Changing a nanobody against an Acidobacteriota SHSP domain-containing protein

The target was an SHSP domain-containing protein from Acidobacteriota, or possibly one domain of it: MAFARWDPIRDLLAIQQRLAQFAPGPTGWVPPVDLHETAEQYILIAEVPGLQRDDLEIRLHDGHLVLSGVRREPPVACEQYHRIERGHGSFSRTFHLPLPVDADRIVADLRDGVLTISCPKSDSVSRRIQVK

The binder started as this nanobody, numbered sequentially along its chain: QVQLVESGGGLVQPGGSLRLSCVDSRSYLDVLLANWYRQAPGKERELVAALFETGKTHYADSVKGRFTISRDNAKNTVYLQMRDLKPEDTAVYYCNLLFPGEEDGEPWGQGTQVTVSS

All structures and binding outcomes here were computed, not measured.

The first design changed E to W at position 53 and T to W at position 54, both in CDR2. Binder E53 had grazed the target's E57 and R59, while T54 had hydrogen-bonded to E57. The prediction flagged a large loss of affinity. No reliable binding position emerged, perhaps because two tryptophans were too bulky here.

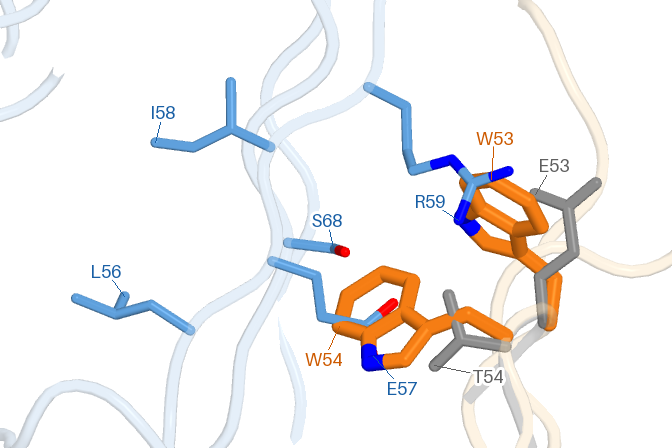
E to W at 53 and T to W at 54, overlaid on the earlier pose near target E57 and R59, with old side chains gray, new ones orange and target residues blue. Each close-up shows one of several predicted models, with close polar atoms joined by dashes; the text goes by what most predictions agree on, which may be fewer bonds.

In CDR3, the next design changed N to S at position 96 and G to P at position 101. Binder N96 had brushed target P26, and the G101 backbone had hydrogen-bonded to target T94. With these changes, binding was expected to be poorer. The serine made no lasting contact, and the proline lay against target H64 and T94 without the hydrogen bond. Proline lacks a backbone NH and stiffens a loop, which may have mattered.

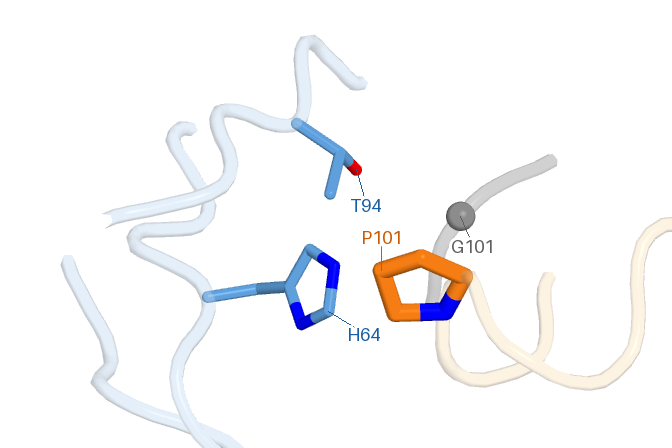
G to P at 101, beside target H64 and T94.

Then came T to R at position 54 and E to Q at position 103, in CDR3. Binder T54 had bonded to target E57, and E103 had formed a salt bridge with target R93. Relative to the working design, still the starting sequence, predicted affinity was about level. The arginine bonded to target E57 through its backbone but sat near the positive R59, while the glutamine only skimmed target T94. The salt bridges from binder positions 56 and 103 disappeared, suggesting that neither was essential.

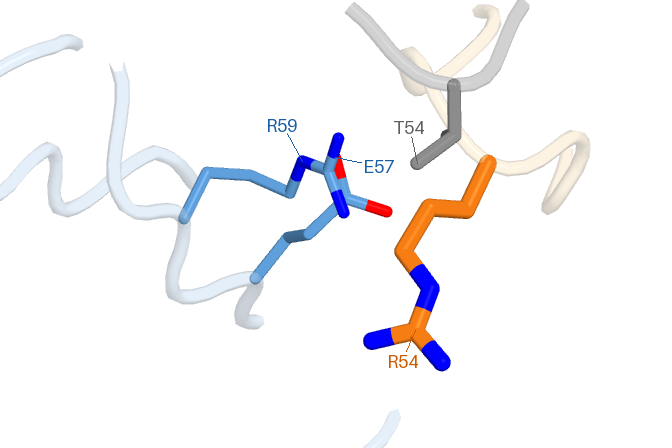
T to R at 54, with target E57 and R59.

Another design changed L to Y at position 33, in CDR1, and D to P at position 104, in CDR3. Binder L33 had lightly touched target S68, G69, S90 and F91, and D104 had shared a backbone hydrogen bond with target G25. This variant was predicted to be a far worse binder than the working design. It could not be placed with confidence, and either a crowded tyrosine or a constrained loop could have been responsible.

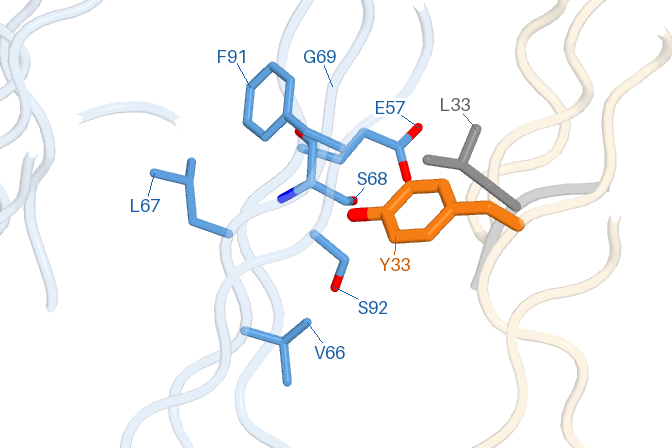
L to Y at 33, overlaid on the earlier pose near target S68, G69 and F91.

Next, F to G at position 52, in CDR2, was paired with E to Y at position 103. The binder's F52 ring had rested on target E57, G69 and V70, and E103 had paired with target R93. The computed outcome was a steep decline in binding. No dependable complex formed in the model. Removing the ring may have left a gap, though the tyrosine could also have hurt.

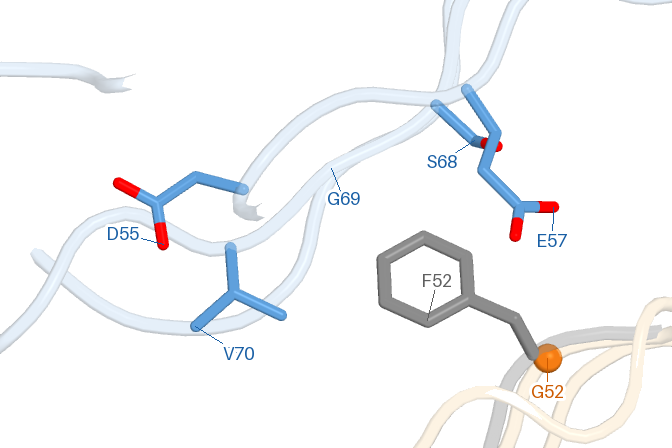
F to G at 52, overlaid on the earlier pose near target E57, G69 and V70.

A related design changed F to I at position 52, again with E to Y at position 103, putting the same contacts in play. A large affinity loss was again predicted, and the binder's placement was uncertain. A branched side chain may have been a poor substitute for a flat ring, but the shared tyrosine could equally explain both results.

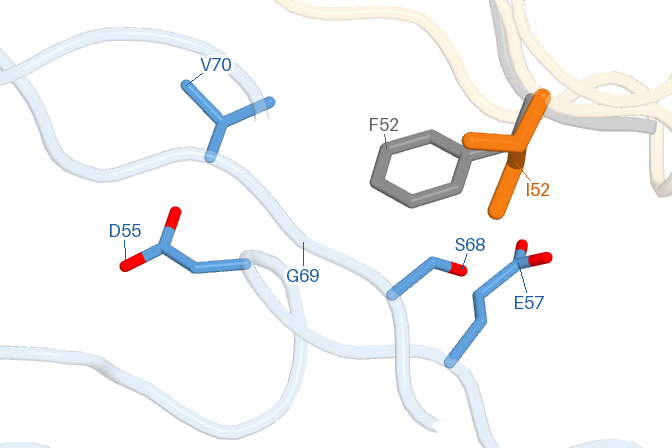
F to I at 52, overlaid on the earlier pose near target E57, G69 and V70.

The following design changed L to M at position 33 and D to G at position 104. The leucine had sat loosely near target S68, G69, S90 and F91, and the aspartate's backbone had bonded to target G25. With this pair, binding was expected to be better, and it became the working design. The binder shifted, settling M33 against target S68, G69 and S90, while G104 just reached target S92 and binder K56 lost its salt bridge. Flexible methionine may have fitted these small residues better, or glycine may have relaxed the loop.

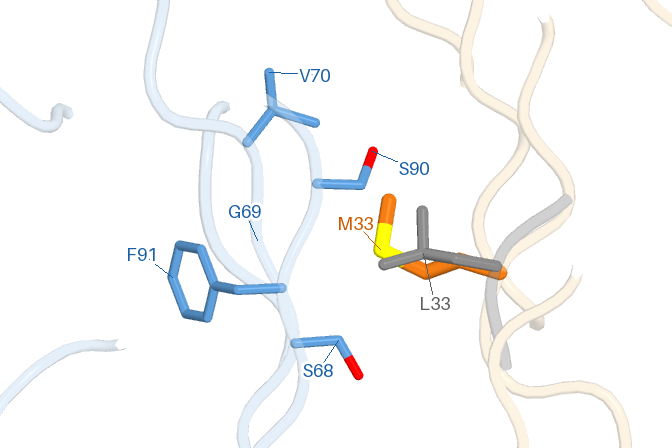
L to M at 33, with target S68, G69 and S90.

On that background came L to T at position 32, in CDR1, and K to R at position 56, in CDR2. Binder L32 had leaned on target V66, and K56 had hydrogen-bonded to the backbone of target D54 and L56. Relative to the working design, modelled affinity rose, and both changes were kept. The binder moved again, retaining those contacts while R56 added a salt bridge to target E57. Arginine's broad charged tip plausibly reached backbone and acid together, although the threonine may have contributed.

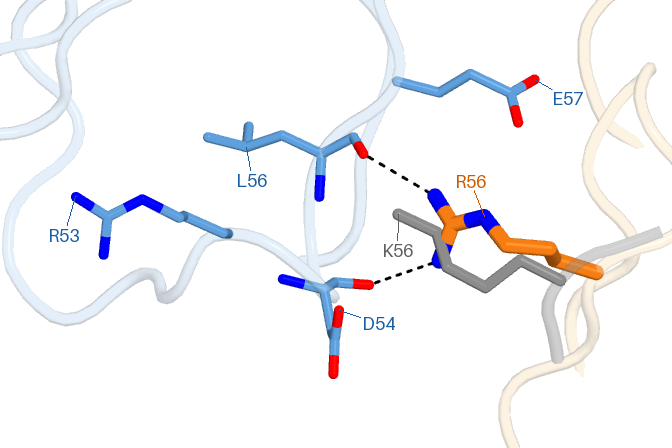
K to R at 56, with target D54, L56 and E57.

The next pair was D to I at position 30, in CDR1, and P to L at position 100, in CDR3. Binder D30 had lacked a stable contact, and P100 had grazed target T94. The variant was predicted to be a better binder and became the working design. Both new side chains pressed against target H61, and binder E53 gained contact with target R59. Covering the histidine ring with nonpolar groups probably helped, though neither change was tested alone.

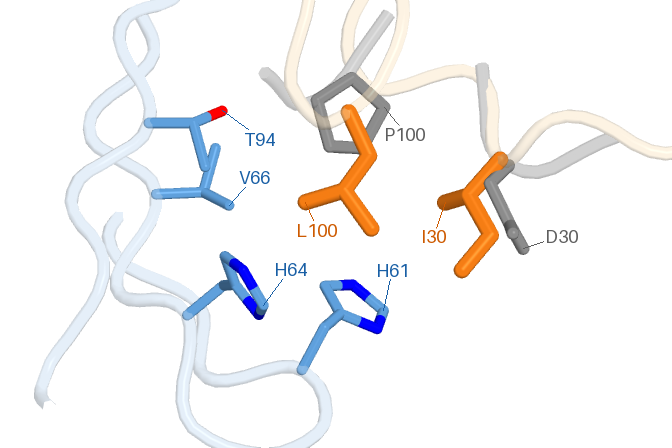
D to I at 30 and P to L at 100, near target H61, H64, V66 and T94.

Y to E at position 28, in CDR1, was then combined with E to D at position 103. Binder Y28 had no regular partner, whereas E103 had bridged to target R93 and bonded to the T94 backbone. The computed outcome was essentially unchanged binding, and the pair was not kept. Neither new residue held a contact, again suggesting that this salt bridge was dispensable.

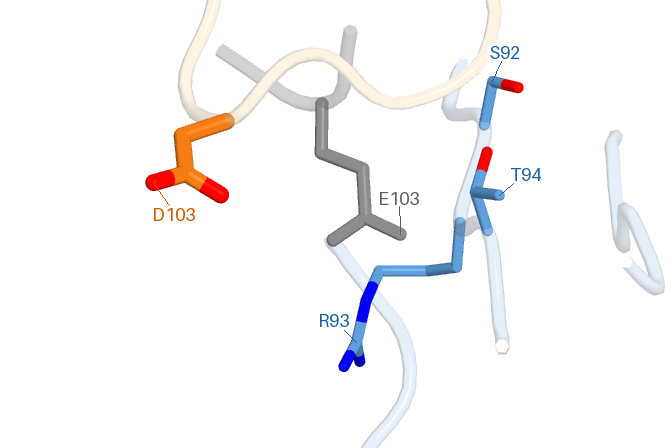
E to D at 103, with target S92, R93 and T94.

Another design changed E to D at both positions 102 and 103. Binder E102 had skimmed target S92, next to E103's contacts with R93 and T94. The prediction indicated little effect on affinity. Binder D102 had no steady partner, but D103 preserved the glutamate's interactions, so the shorter acid apparently could reach.

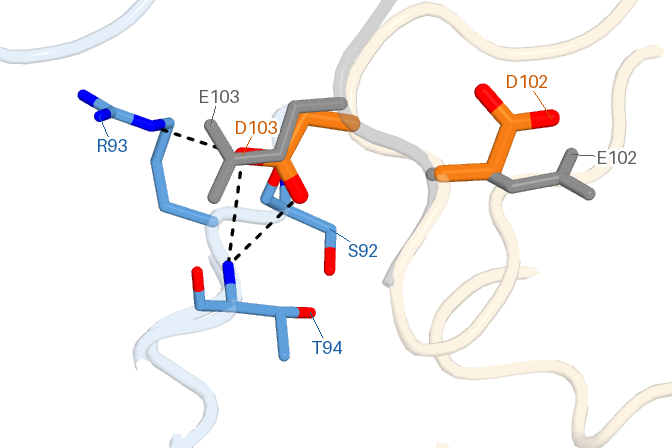
E to D at 102 and 103, near target S92, R93 and T94.

Next, L to N at position 98, in CDR3, accompanied E to D at position 103. Binder L98 had lain across target P26, S90, F91 and S92, with E103 on target R93 and T94. With these changes, binding was expected to be comparable. The aspartate maintained its position's contacts, while the asparagine touched only target S92. A new hydrogen bond from binder Y37 to target S90 may have offset the lost packing.

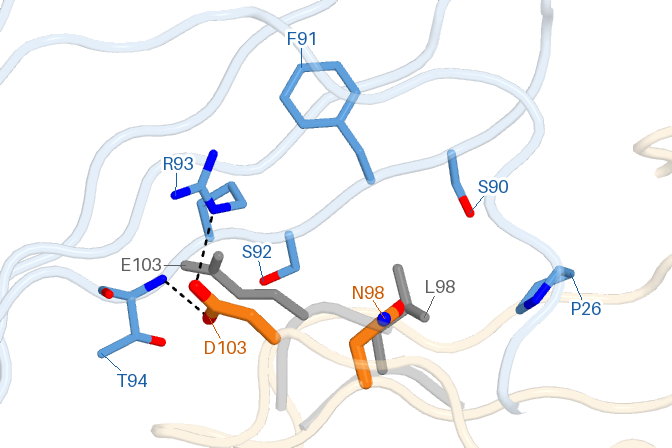
L to N at 98 and E to D at 103, with target P26 and S90 through T94.

V to I at position 31, in CDR1, was also tried with E to D at position 103. Binder V31 had no consistent contact, while E103 had engaged target R93 and T94. Predicted affinity stayed near that of the working design. The isoleucine found no partner and the aspartate only brushed target R93, so neither side chain seemed to carry much of the interface.

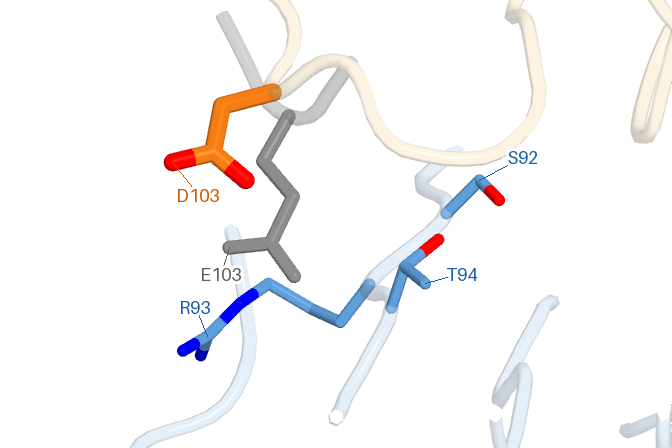
E to D at 103, beside target S92, R93 and T94.

The following design changed N to T at position 35, in CDR1, and R back to K at position 56. Binder N35 had hydrogen-bonded to target S90, and R56 had held target D54, L56 and E57. This variant was modelled as a far worse binder. It had no trustworthy placement. Since earlier designs had docked with lysine at 56, the change at 35 was the likelier cause.

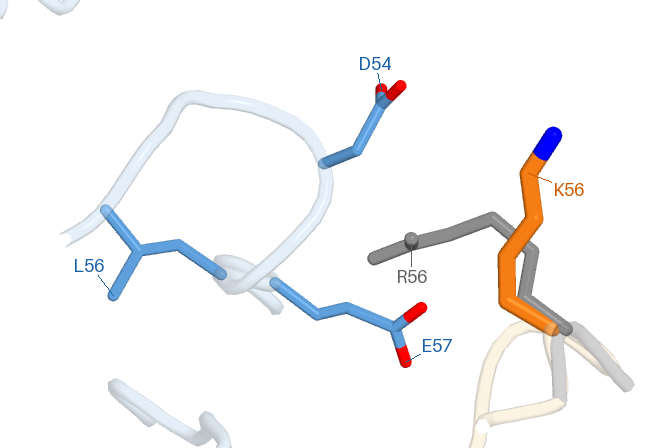
R to K at 56, overlaid on the earlier pose near target D54, L56 and E57.

Then T to F at position 32 joined E to D at position 103. In the working design, T32 had touched target V66 and hydrogen-bonded to S92, and E103 had met target R93 and T94. The predicted outcome was a decline in binding. The aspartate kept those contacts, while the phenylalanine spread over target R59, H61 and V66 without the S92 bond. Binder E53 lost its packing on R59 and its bond to H61, suggesting that the ring had crowded it out.

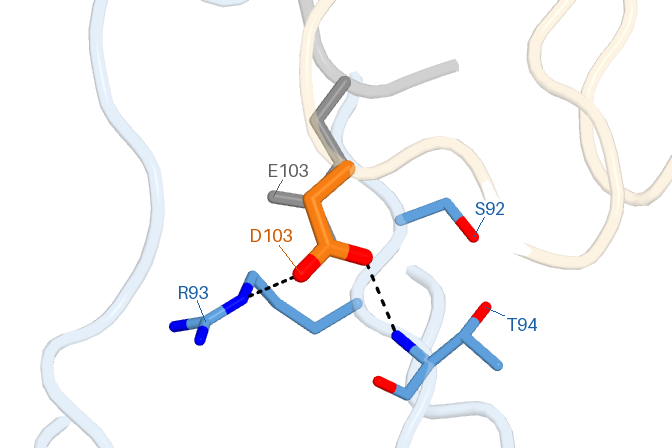
E to D at 103, near target S92, R93 and T94.

L to E at position 29, in CDR1, was likewise paired with E to D at position 103. Binder L29 had no settled contact, unlike E103 at target R93 and T94. The prediction pointed to similar affinity. Binder D103 reproduced the old interactions and E29 stayed unengaged, which probably explained why the added charge was tolerated.

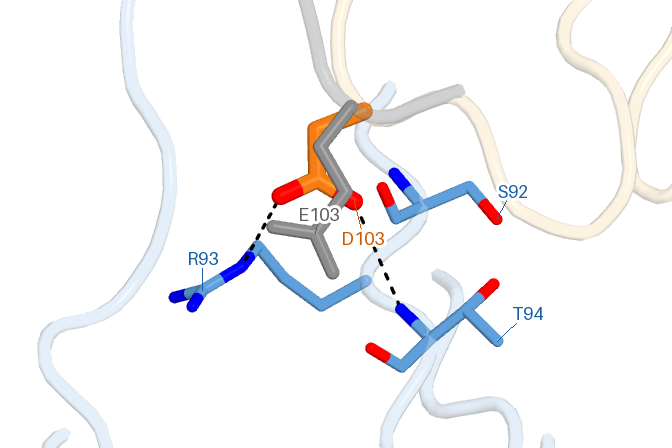
E to D at 103, alongside target S92, R93 and T94.

In CDR2, a design changed F to W at position 52 and H to M at position 58. Binder F52 had covered target E57, S68 and G69, while H58 had rested on target V70 and R72 and hydrogen-bonded to the latter. With both changes, binding was expected to be poorer. Both new residues reached target D55, and the tryptophan bonded to target S68. However, the R72 bond vanished, as did the backbone bonds from binder E53 and T54 to target E57, losses that may have outweighed the extra packing.

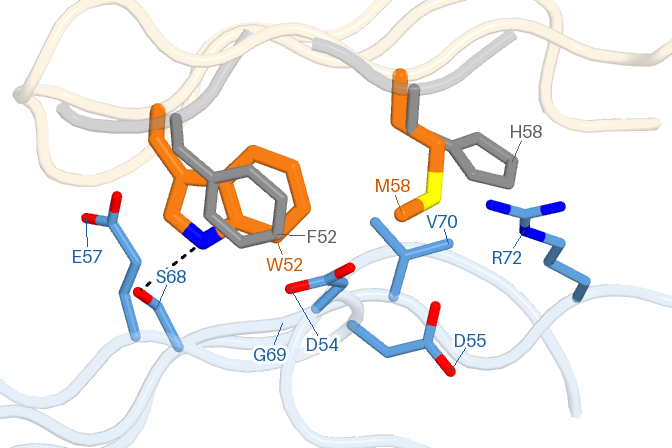
F to W at 52 and H to M at 58, with target D55, E57, S68, V70 and R72.

The best design overall carried I30, T32, M33, R56, L100 and G104. It had a confidently modelled interface and was predicted to bind far better than the start: QVQLVESGGGLVQPGGSLRLSCVDSRSYLIVTMANWYRQAPGKERELVAALFETGRTHYADSVKGRFTISRDNAKNTVYLQMRDLKPEDTAVYYCNLLFLGEEGGEPWGQGTQVTVSS

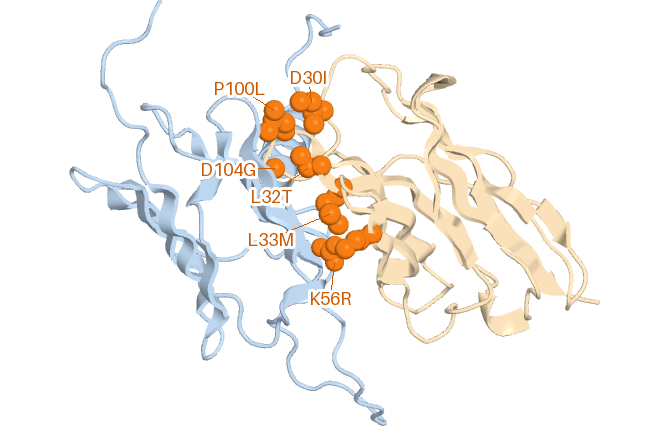
The whole final complex, with the target pale blue, the binder pale orange and side chains that differ from the start as orange spheres.

Against this target, the predictions favored moderate nonpolar side chains surrounded by well-placed hydrogen bonds. That meant aliphatic residues at binder positions 30 and 100 against target H61, a flexible methionine at 33 against target S68, and phenylalanine at 52 over target E57, S68 and G69. The favored polar set was binder T32 to target S92, N35 and Y37 to target S90, T54 and R56 to target E57, H58 to target R72, and the G101 backbone to target T94. Because changes came in pairs, these individual preferences remained inferences.

Binder positions 28, 29, 31, 98 and 102 tolerated the substitutions tried, and 103 accepted aspartate or glutamine. The predictions disfavored designs with bulkier aromatics at 32, 33 or 52 to 54, proline at 101 or 104, threonine at 35, methionine at 58, or loss of the ring at 52 together with tyrosine at 103.